# Refining a nanobody against C. elegans C02B8.3

The target is C02B8.3, an uncharacterized protein from Caenorhabditis elegans. The binder, a nanobody (VHH), sits on a site formed mostly by loops. All structures here are computer models of the complex, and every binding outcome is predicted from them, not measured.

Target sequence: MNAVQDAQDQLTKLIRCWEPIDSDDLSKGHTMSDPVYQLCSYMPSPKDYNKFHVNGVQMDSDDYTTILTMFANQLPGYAVLNVCLQEAFQFHKANHPSQVSLRCLCQRDGCNLPKTLTDFLDFNKGPIPAVNF

Starting nanobody: EVQLVESGGRLVRTGGSLRLSCAASGFTFSKTVMGWFRQAPGKEREVVAAISPNGRPTWHADFVKGRFTISRDNAKNTVYLQMNSLKPEDTAVYYCAAYIKGSYSGSTTYWGQGTQVTVSS

Structure prediction before any mutation:
Amino acid sequence: MNAVQDAQDQLTKLIRCWEPIDSDDLSKGHTMSDPVYQLCSYMPSPKDYNKFHVNGVQMDSDDYTTILTMFANQLPGYAVLNVCLQEAFQFHKANHPSQVSLRCLCQRDGCNLPKTLTDFLDFNKGPIPAVNF
Amino acid sequence: EVQLVESGGRLVRTGGSLRLSCAASGFTFSKTVMGWFRQAPGKEREVVAAISPNGRPTWHADFVKGRFTISRDNAKNTVYLQMNSLKPEDTAVYYCAAYIKGSYSGSTTYWGQGTQVTVSS
Repeated sequence: MNAVQDAQDQLTKLIRCWEPIDSDDLSKGHTMSDPVYQLCSYMPSPKDYNKFHVNGVQMDSDDYTTILTMFANQLPGYAVLNVCLQEAFQFHKANHPSQVSLRCLCQRDGCNLPKTLTDFLDFNKGPIPAVNF
Repeated sequence: EVQLVESGGRLVRTGGSLRLSCAASGFTFSKTVMGWFRQAPGKEREVVAAISPNGRPTWHADFVKGRFTISRDNAKNTVYLQMNSLKPEDTAVYYCAAYIKGSYSGSTTYWGQGTQVTVSS
């Protein structure tokens, strides 16, 4: 089995995502969720891509419709493994710099690996191993 | 207050079928991920199936794949578990669960009181 077949096999399923054991204390580590998400999130820190935040995506709006369509529109022998968005926000006065973030979304069990950005990308090149939680 | 009331659990023979129901109130059911868990004597509670607010996508554990089907009726605020080809190892208390979004950093899981399913040899 390869990543394409693994991604196609998990399409149309609720999935498990890595999430913090304690959102207020990331030193306590991460755990795998119940299979209650449609997307997992991996967000490297803007100033240090060796740091990261992982969570399941709470689907309480339809602002993810375009992303879900990218994953769902798959041809034989083809799959979207991740969608990463570099976004800029201007929440301050016009003379302040934009806030920039990188946010990656994926749709396989445990795909938002709580490791460095490079490790996350390399992990997603293959099939996602089954995890027992 | 959140209320989840399971029903339909009973004694059935191996190979039999059973449908569990869970009536929900006290929250916006049509926006809530629902699930079924089970707990056999001396074992930890385990997730059996989960279903999205609009009915798709779903998830089923490998140990029930092809035998159990989760579904929901948002007009009746009810979630179901259709259980076919029952085996003695399916004997457990079955719990309905709701994954309700909290105000801070995630969801809180709410549980019903459970319904006993017993599968005889």

Numbering runs sequentially along each chain, and residues belong to the binder unless labeled as the target's.

At the start, V33 in CDR1, framework residues F37 and V47, and Y99 in CDR3 gather around the target's D34–P35–V36 loop. CDR2 residues P57, T58 and W59 meet target L14, while K101 in CDR3 pairs with target D60. This design is the current lead until another displaces it.

## Step 1: W59Y

W59 rests against target L14 and P35. With tyrosine there, the design underperforms the current lead in silico. Y59 keeps target P35 and hydrogen-bonds to target R16, but the contact with target L14 disappears, as does the K101 salt bridge. The larger tryptophan ring probably spans this nonpolar patch better.

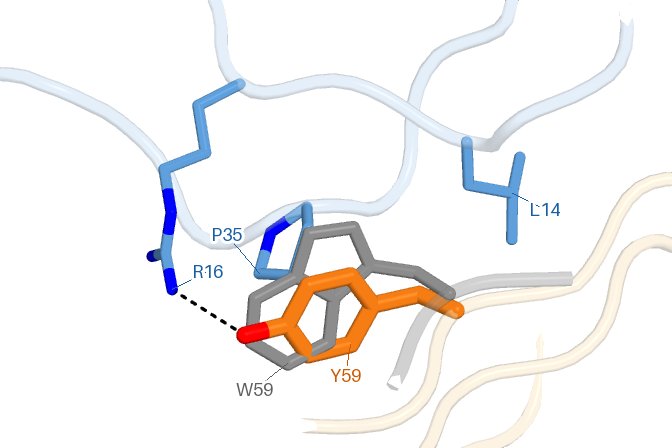
W59Y is shown with the old side chain gray, the new one orange, and target L14, R16 and P35 blue. Dashes in these pictures mark polar contacts in a single prediction; the text counts only contacts that most of the models share.

## Step 2: S52Y + Y99I

S52 in CDR2 grazes target L14 and Q38; Y99 hydrogen-bonds to target D34 and lies against it and target V36. Predicted affinity is far lower. The model finds no reliable placement for the binder, perhaps because of crowding at 52 or the loss of tyrosine's ring and hydroxyl at 99.

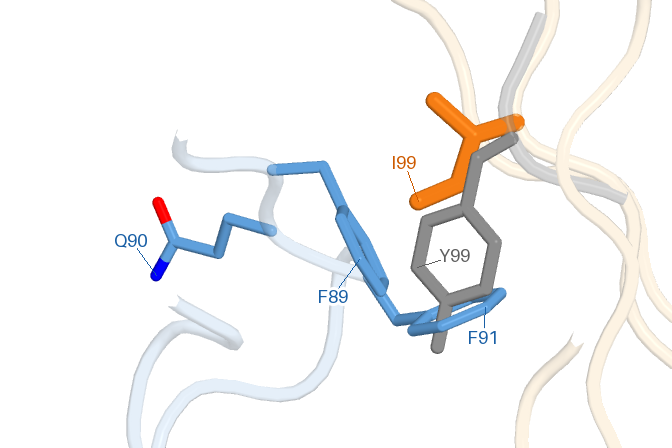
Y99I appears near target F89, Q90 and F91, with the old binder laid onto the new pose.

## Step 3: G106R

G106 in CDR3 only brushes target Q58. The replacement scores about level with the current lead and is not kept. R106 lies against target N55, Y104 gains a backbone hydrogen bond to target S23, and K101 trades target D60 for target Y37. These gains and losses may cancel.

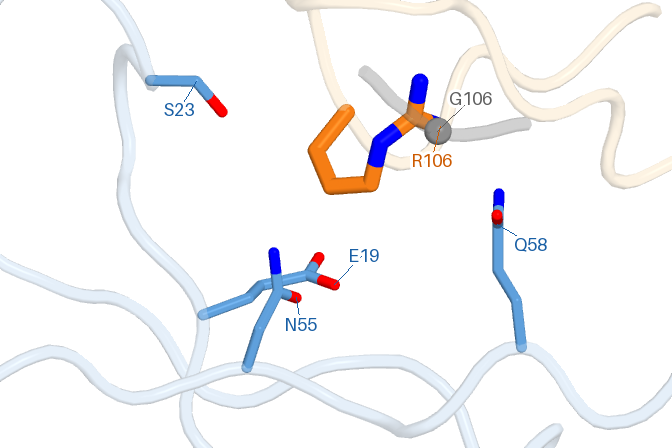
G106R is shown with target E19, S23, N55 and Q58.

## Step 4: T58P + I100P + S105D

T58 shares a backbone hydrogen bond with target L14. In CDR3, I100 has no steady partner and S105 skims target S23. By the model, this variant is far less likely to bind, and its pose is uncertain. Proline restricts the backbone and lacks an amide hydrogen, so either proline could distort a binding loop.

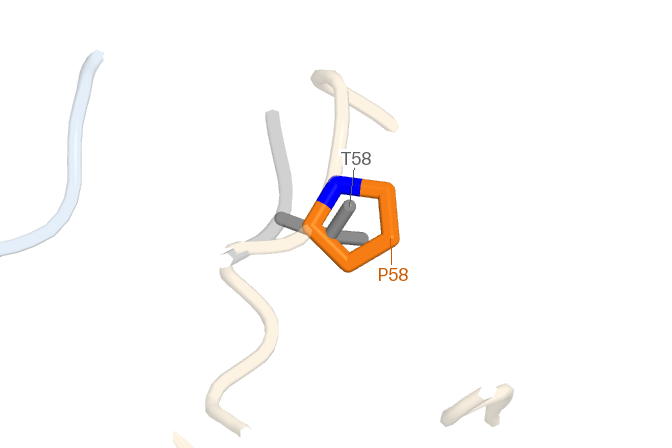
T58P is shown with the old binder laid onto the new pose and no target residue close enough to draw.

## Step 5: P57Y + K101Y

P57 nestles against target K13, L14 and Q38, and K101 forms a salt bridge with target D60. Predicted affinity is about unchanged, so the current lead stays. Y57 additionally reaches target T12 and hydrogen-bonds to target Q107. Y101 lies against target Y37 and Q58, hydrogen-bonding to the former. The new contacts may just offset the lost salt bridge.

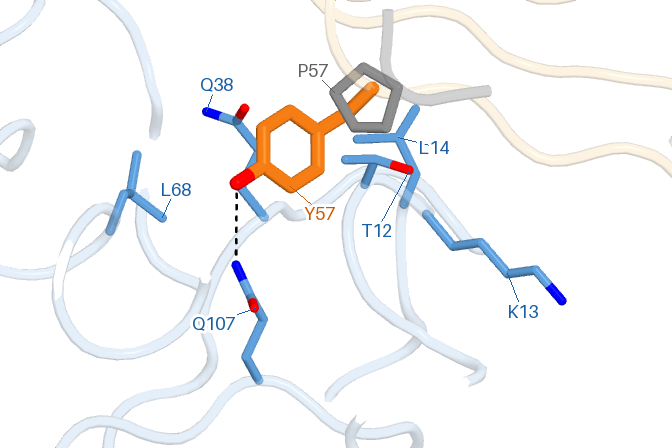
P57Y is shown among target T12, K13, L14, Q38 and Q107.

## Step 6: V33L + T58D

V33 touches target V36, and T58 bonds to the backbone of target L14. The pair scores far below the current lead. No dependable complex emerges; leucine may be too bulky, or aspartate's charge may be costly so near the target backbone.

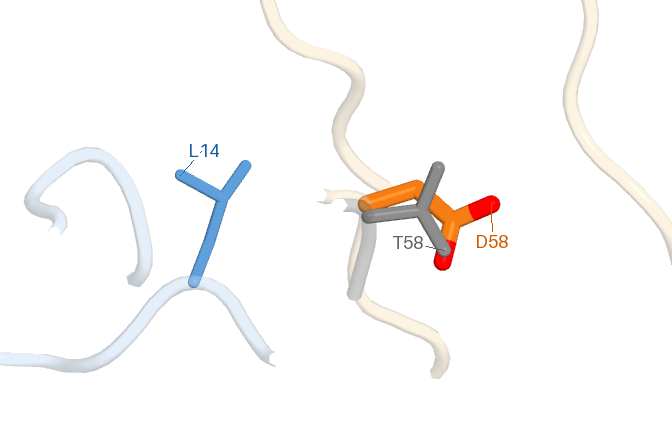
T58D is shown beside target L14.

## Step 7: K31R + I100L + S107R

K31 in CDR1 and I100 lack steady contacts, while S107 in CDR3 grazes target Q58. This design probably underperforms in silico. R31 forms a salt bridge with target D62, and R107 forms one with target E19 while hydrogen-bonding to target Y37. However, W59 loses target L14, which might outweigh the added charge pairs.

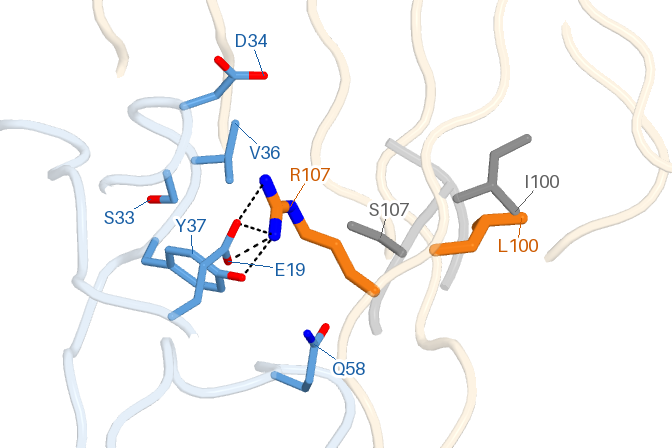
S107R and I100L are shown with target E19, D34, V36, Y37 and Q58.

## Step 8: Y99R + K101R + S107K

Y99 holds target D34 and V36, K101 pairs with target D60, and S107 lightly meets target Q58. The variant is much less likely to bind, by the model, and has no trustworthy pose. As in step 2, losing Y99 is a plausible cause, though neither step isolates it.

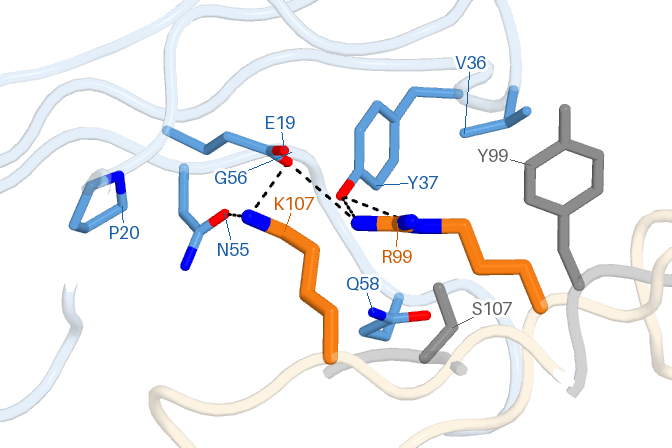
S107K and Y99R are shown with target E19, V36, Y37, N55 and Q58.

## Step 9: W59Q + K101H

These replacements alter the ring covering target L14 and P35 and the lysine paired with target D60. Predicted affinity is much lower. The binder cannot be placed with confidence, possibly because polar glutamine poorly replaces tryptophan and mostly neutral histidine poorly replaces a charge.

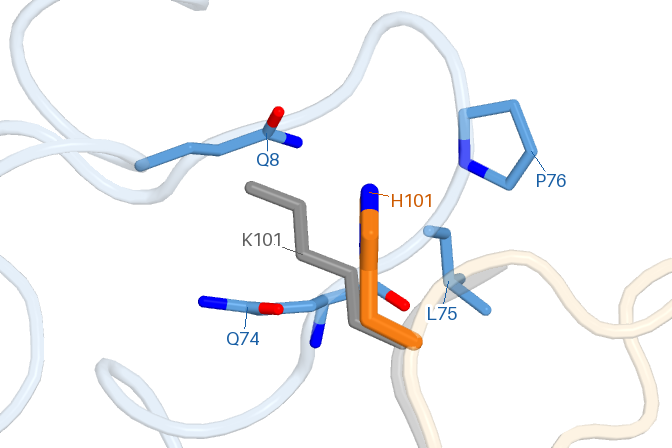
K101H appears near target Q8, Q74, L75 and P76, with the old binder laid onto the new pose.

## Step 10: T58F + W59I

Both original residues engage target L14, and W59 also covers target P35. The result scores far below the current lead, still the starting design. With no reliable pose, the cause is uncertain, but nonpolar character alone seems insufficient here; shape probably matters too.

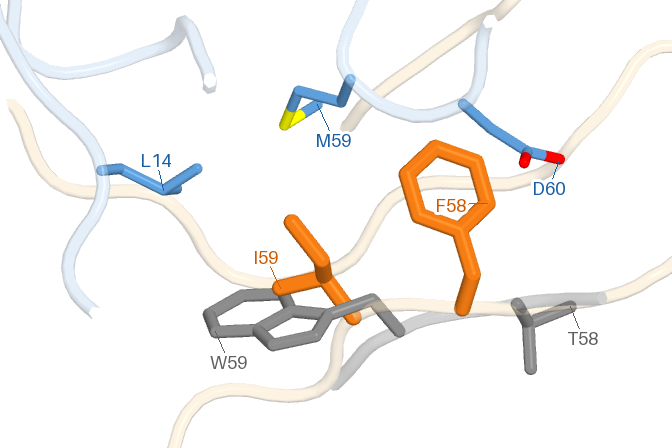
W59I and T58F appear with target L14, M59 and D60, the old binder laid onto the new pose.

## Step 11: K101W + S107R

K101 makes the salt bridge to target D60, whereas S107 hardly reaches target Q58. The combination outperforms the starting design in silico and becomes the current lead. W101 lies against target Y37 and Q58, and R107 forms a salt bridge with target E19, on a strand. The two plausibly divide the work, with a broad ring covering surface and arginine supplying a new charge pair.

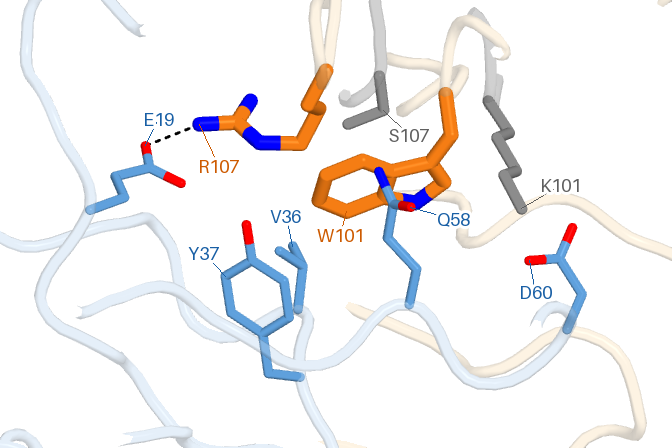
K101W and S107R are shown with target E19, V36, Y37, Q58 and D60.

## Step 12: P57M

P57 sits against target K13, L14 and Q38. Predicted affinity is slightly higher with methionine, which is carried forward. M57 keeps those partners and adds target T12, perhaps through its longer reach. Elsewhere, K31 meets target D60 and V33 meets target M59.

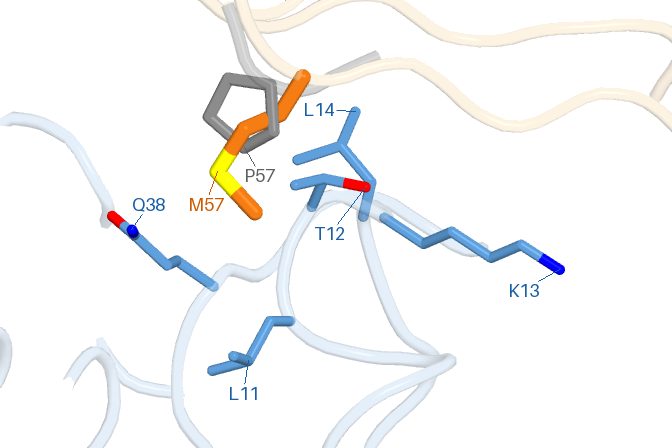
P57M is shown with target L11, T12, K13, L14 and Q38.

## Step 13: W101K + Y104G + R107S

In the current lead, W101 contacts target V36, Y37 and Q58, Y104 brushes target D24, and R107 pairs with target E19. The variant underperforms by a wide margin in silico. K101 takes over the bridge to target E19 and hydrogen-bonds to target Y37 and N55, while G104 makes a backbone hydrogen bond to target S23. These polar contacts apparently cannot replace the tryptophan and arginine together.

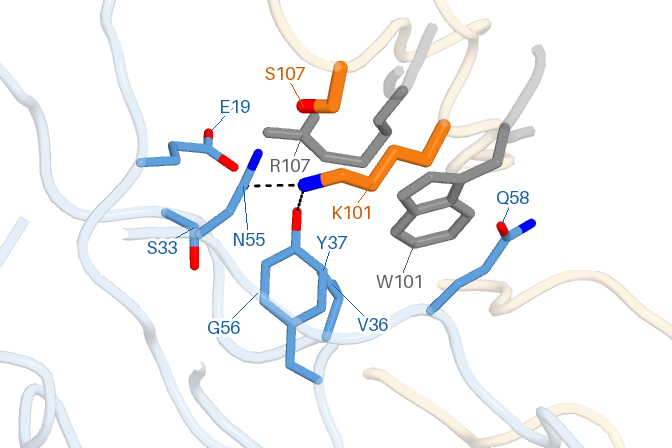
W101K and R107S are shown with target E19, V36, Y37, N55 and Q58.

## Step 14: R56S + M57P + Y104G

R56 in CDR2 grazes target T12, M57 contacts target T12, K13, L14 and Q38, and Y104 skims target D24. This design scores slightly above the current lead and replaces it. S56 and G104 have no steady partners, the contacts gained in step 12 vanish, and R107 adds a hydrogen bond to target Y37. The contacts do not clearly explain the gain, but it suggests that Y104G was not the main problem in step 13.

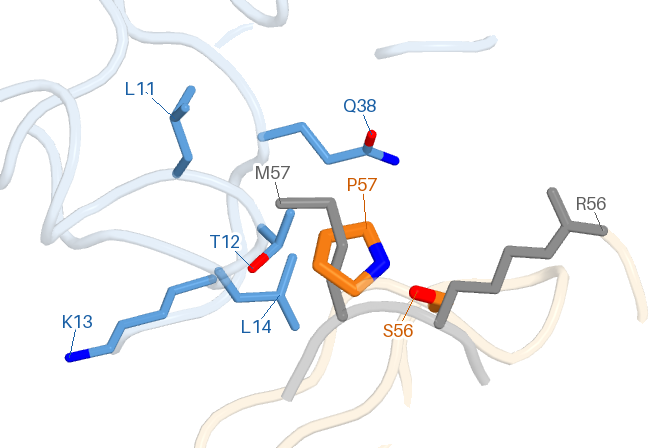
M57P and R56S are shown with target L11, T12, K13, L14 and Q38.

## Step 15: G104R

G104 makes no lasting contact with the target. With arginine, the nanobody is less likely to bind, by the model, so glycine stays. R104 finds no partner either; W101 gains target V36, but R107 loses its hydrogen bond to target Y37. The effect may be indirect, through the shape of CDR3.

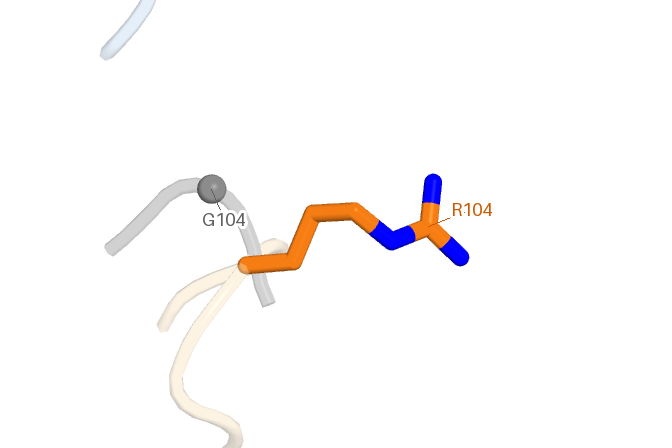
G104R is shown with no target residue close enough to draw.

## Step 16: N54S + G106R

N54 in CDR2 has no steady partner, and G106 just reaches target S23. Predicted affinity is higher, and both replacements enter the current lead. R106 forms a salt bridge with target D24, R107 settles against target Y37, and S54 remains unengaged. The new bridge is a likely contributor, although N54S cannot be excluded. In step 3, G106R met target N55 and made little difference, so its value may depend on the surrounding loop.

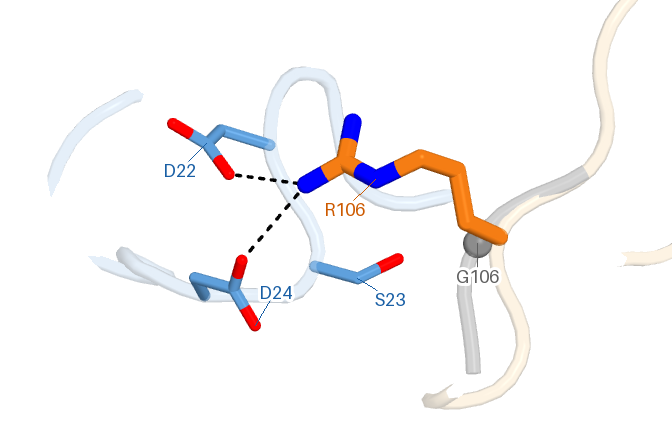
G106R is shown with target D22, S23 and D24.

## Step 17: W101K

W101 covers target Y37 and Q58. Restoring lysine alone scores far below the current lead. K101 touches target Q58 and regains the bridge to target D60, but R107 loses both target E19 and Y37. This single replacement isolates the importance of tryptophan, which probably helps position R107 as well as making its own contacts.

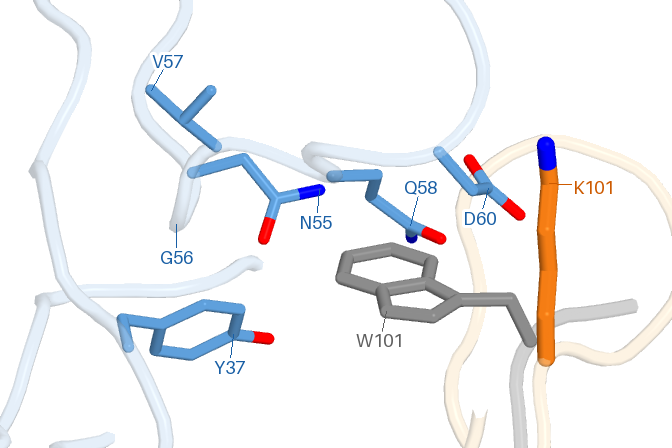
W101K is shown with target Y37, N55, Q58 and D60.

## Step 18: P57Y + W101R

P57 rests on target K13, L14 and Q38, and W101 on target Y37 and Q58. In silico, the pair greatly underperforms the current lead. Y57 again reaches target T12 and Q107, and R101 pairs with target D60. Meanwhile, R107 loses target E19, and target D34 loses its F37 contact and Y99 hydrogen bond. Given step 17, removing tryptophan is the likelier cause.

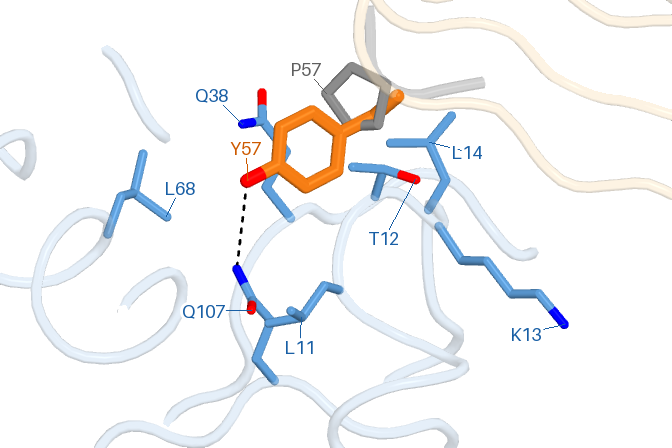
P57Y is shown with target T12, K13, L14, Q38 and Q107.

## Step 19: P57Y + W101R + T108E

P57 again starts against target K13, L14 and Q38, and W101 against target Y37 and Q58; T108 in CDR3 has no steady contact. Predicted affinity is far lower, and the current lead stands. No convincing pose remains. Losing W101 probably contributes, while the glutamate's role is unresolved.

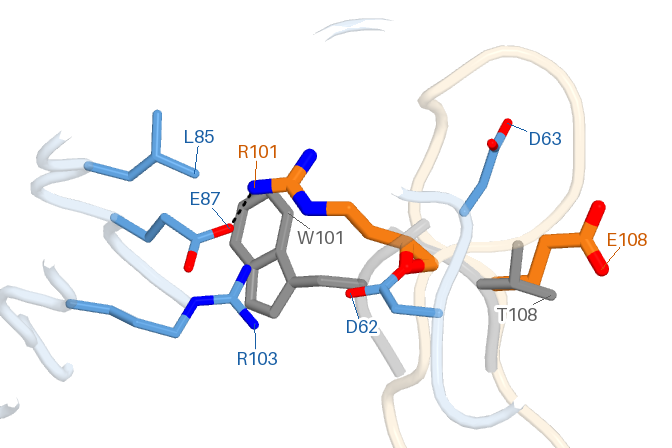
W101R and T108E appear near target D62, D63, L85, E87 and R103, with the old binder laid onto the new pose.

## The final design: N54S + R56S + K101W + Y104G + G106R + S107R

The design from step 16 is the best overall. Its predicted affinity is far higher than the starting nanobody's, and its interface is modeled with moderate confidence.

Final nanobody: EVQLVESGGRLVRTGGSLRLSCAASGFTFSKTVMGWFRQAPGKEREVVAAISPSGSPTWHADFVKGRFTISRDNAKNTVYLQMNSLKPEDTAVYYCAAYIWGSGSRRTTYWGQGTQVTVSS

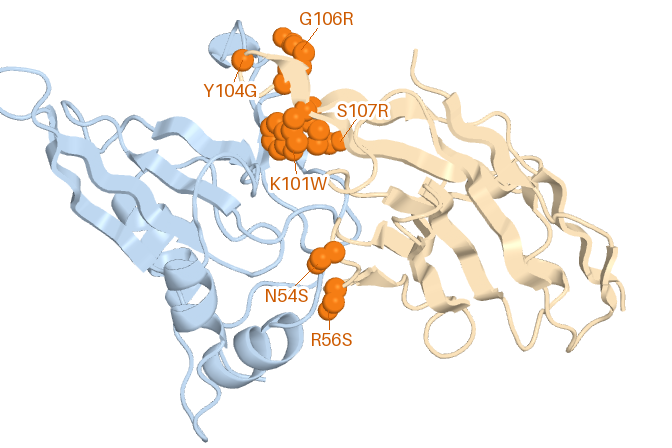
The final complex shows the target in pale blue, the binder in pale orange, and side chains that differ from the start as orange spheres.

## What this target wants from a binder

The predictions favor keeping the original core: V33, F37, V47 and Y99 around target D34–V36, the T58 backbone bonded to target L14, and a broad tryptophan ring at 59 across target L14 and P35. Position 57 is more forgiving, accepting proline or methionine.

In CDR3, they favor tryptophan at 101 against target Y37 and Q58, accompanied by arginines at 106 and 107 that reach the acidic target residues D24 and E19. Neither arginine is part of an improvement without W101. Small residues at 54, 56 and 104 fit the best design without making steady contacts.

The models argue against trading W101 for lysine or arginine, even when a salt bridge results, and against tyrosine at 59 or arginine at 104. Every combination that changes V33, T58 or Y99 also scores far lower, although none of those replacements is tested alone. Added charge pairs seem to help only when the aromatic contacts stay in place.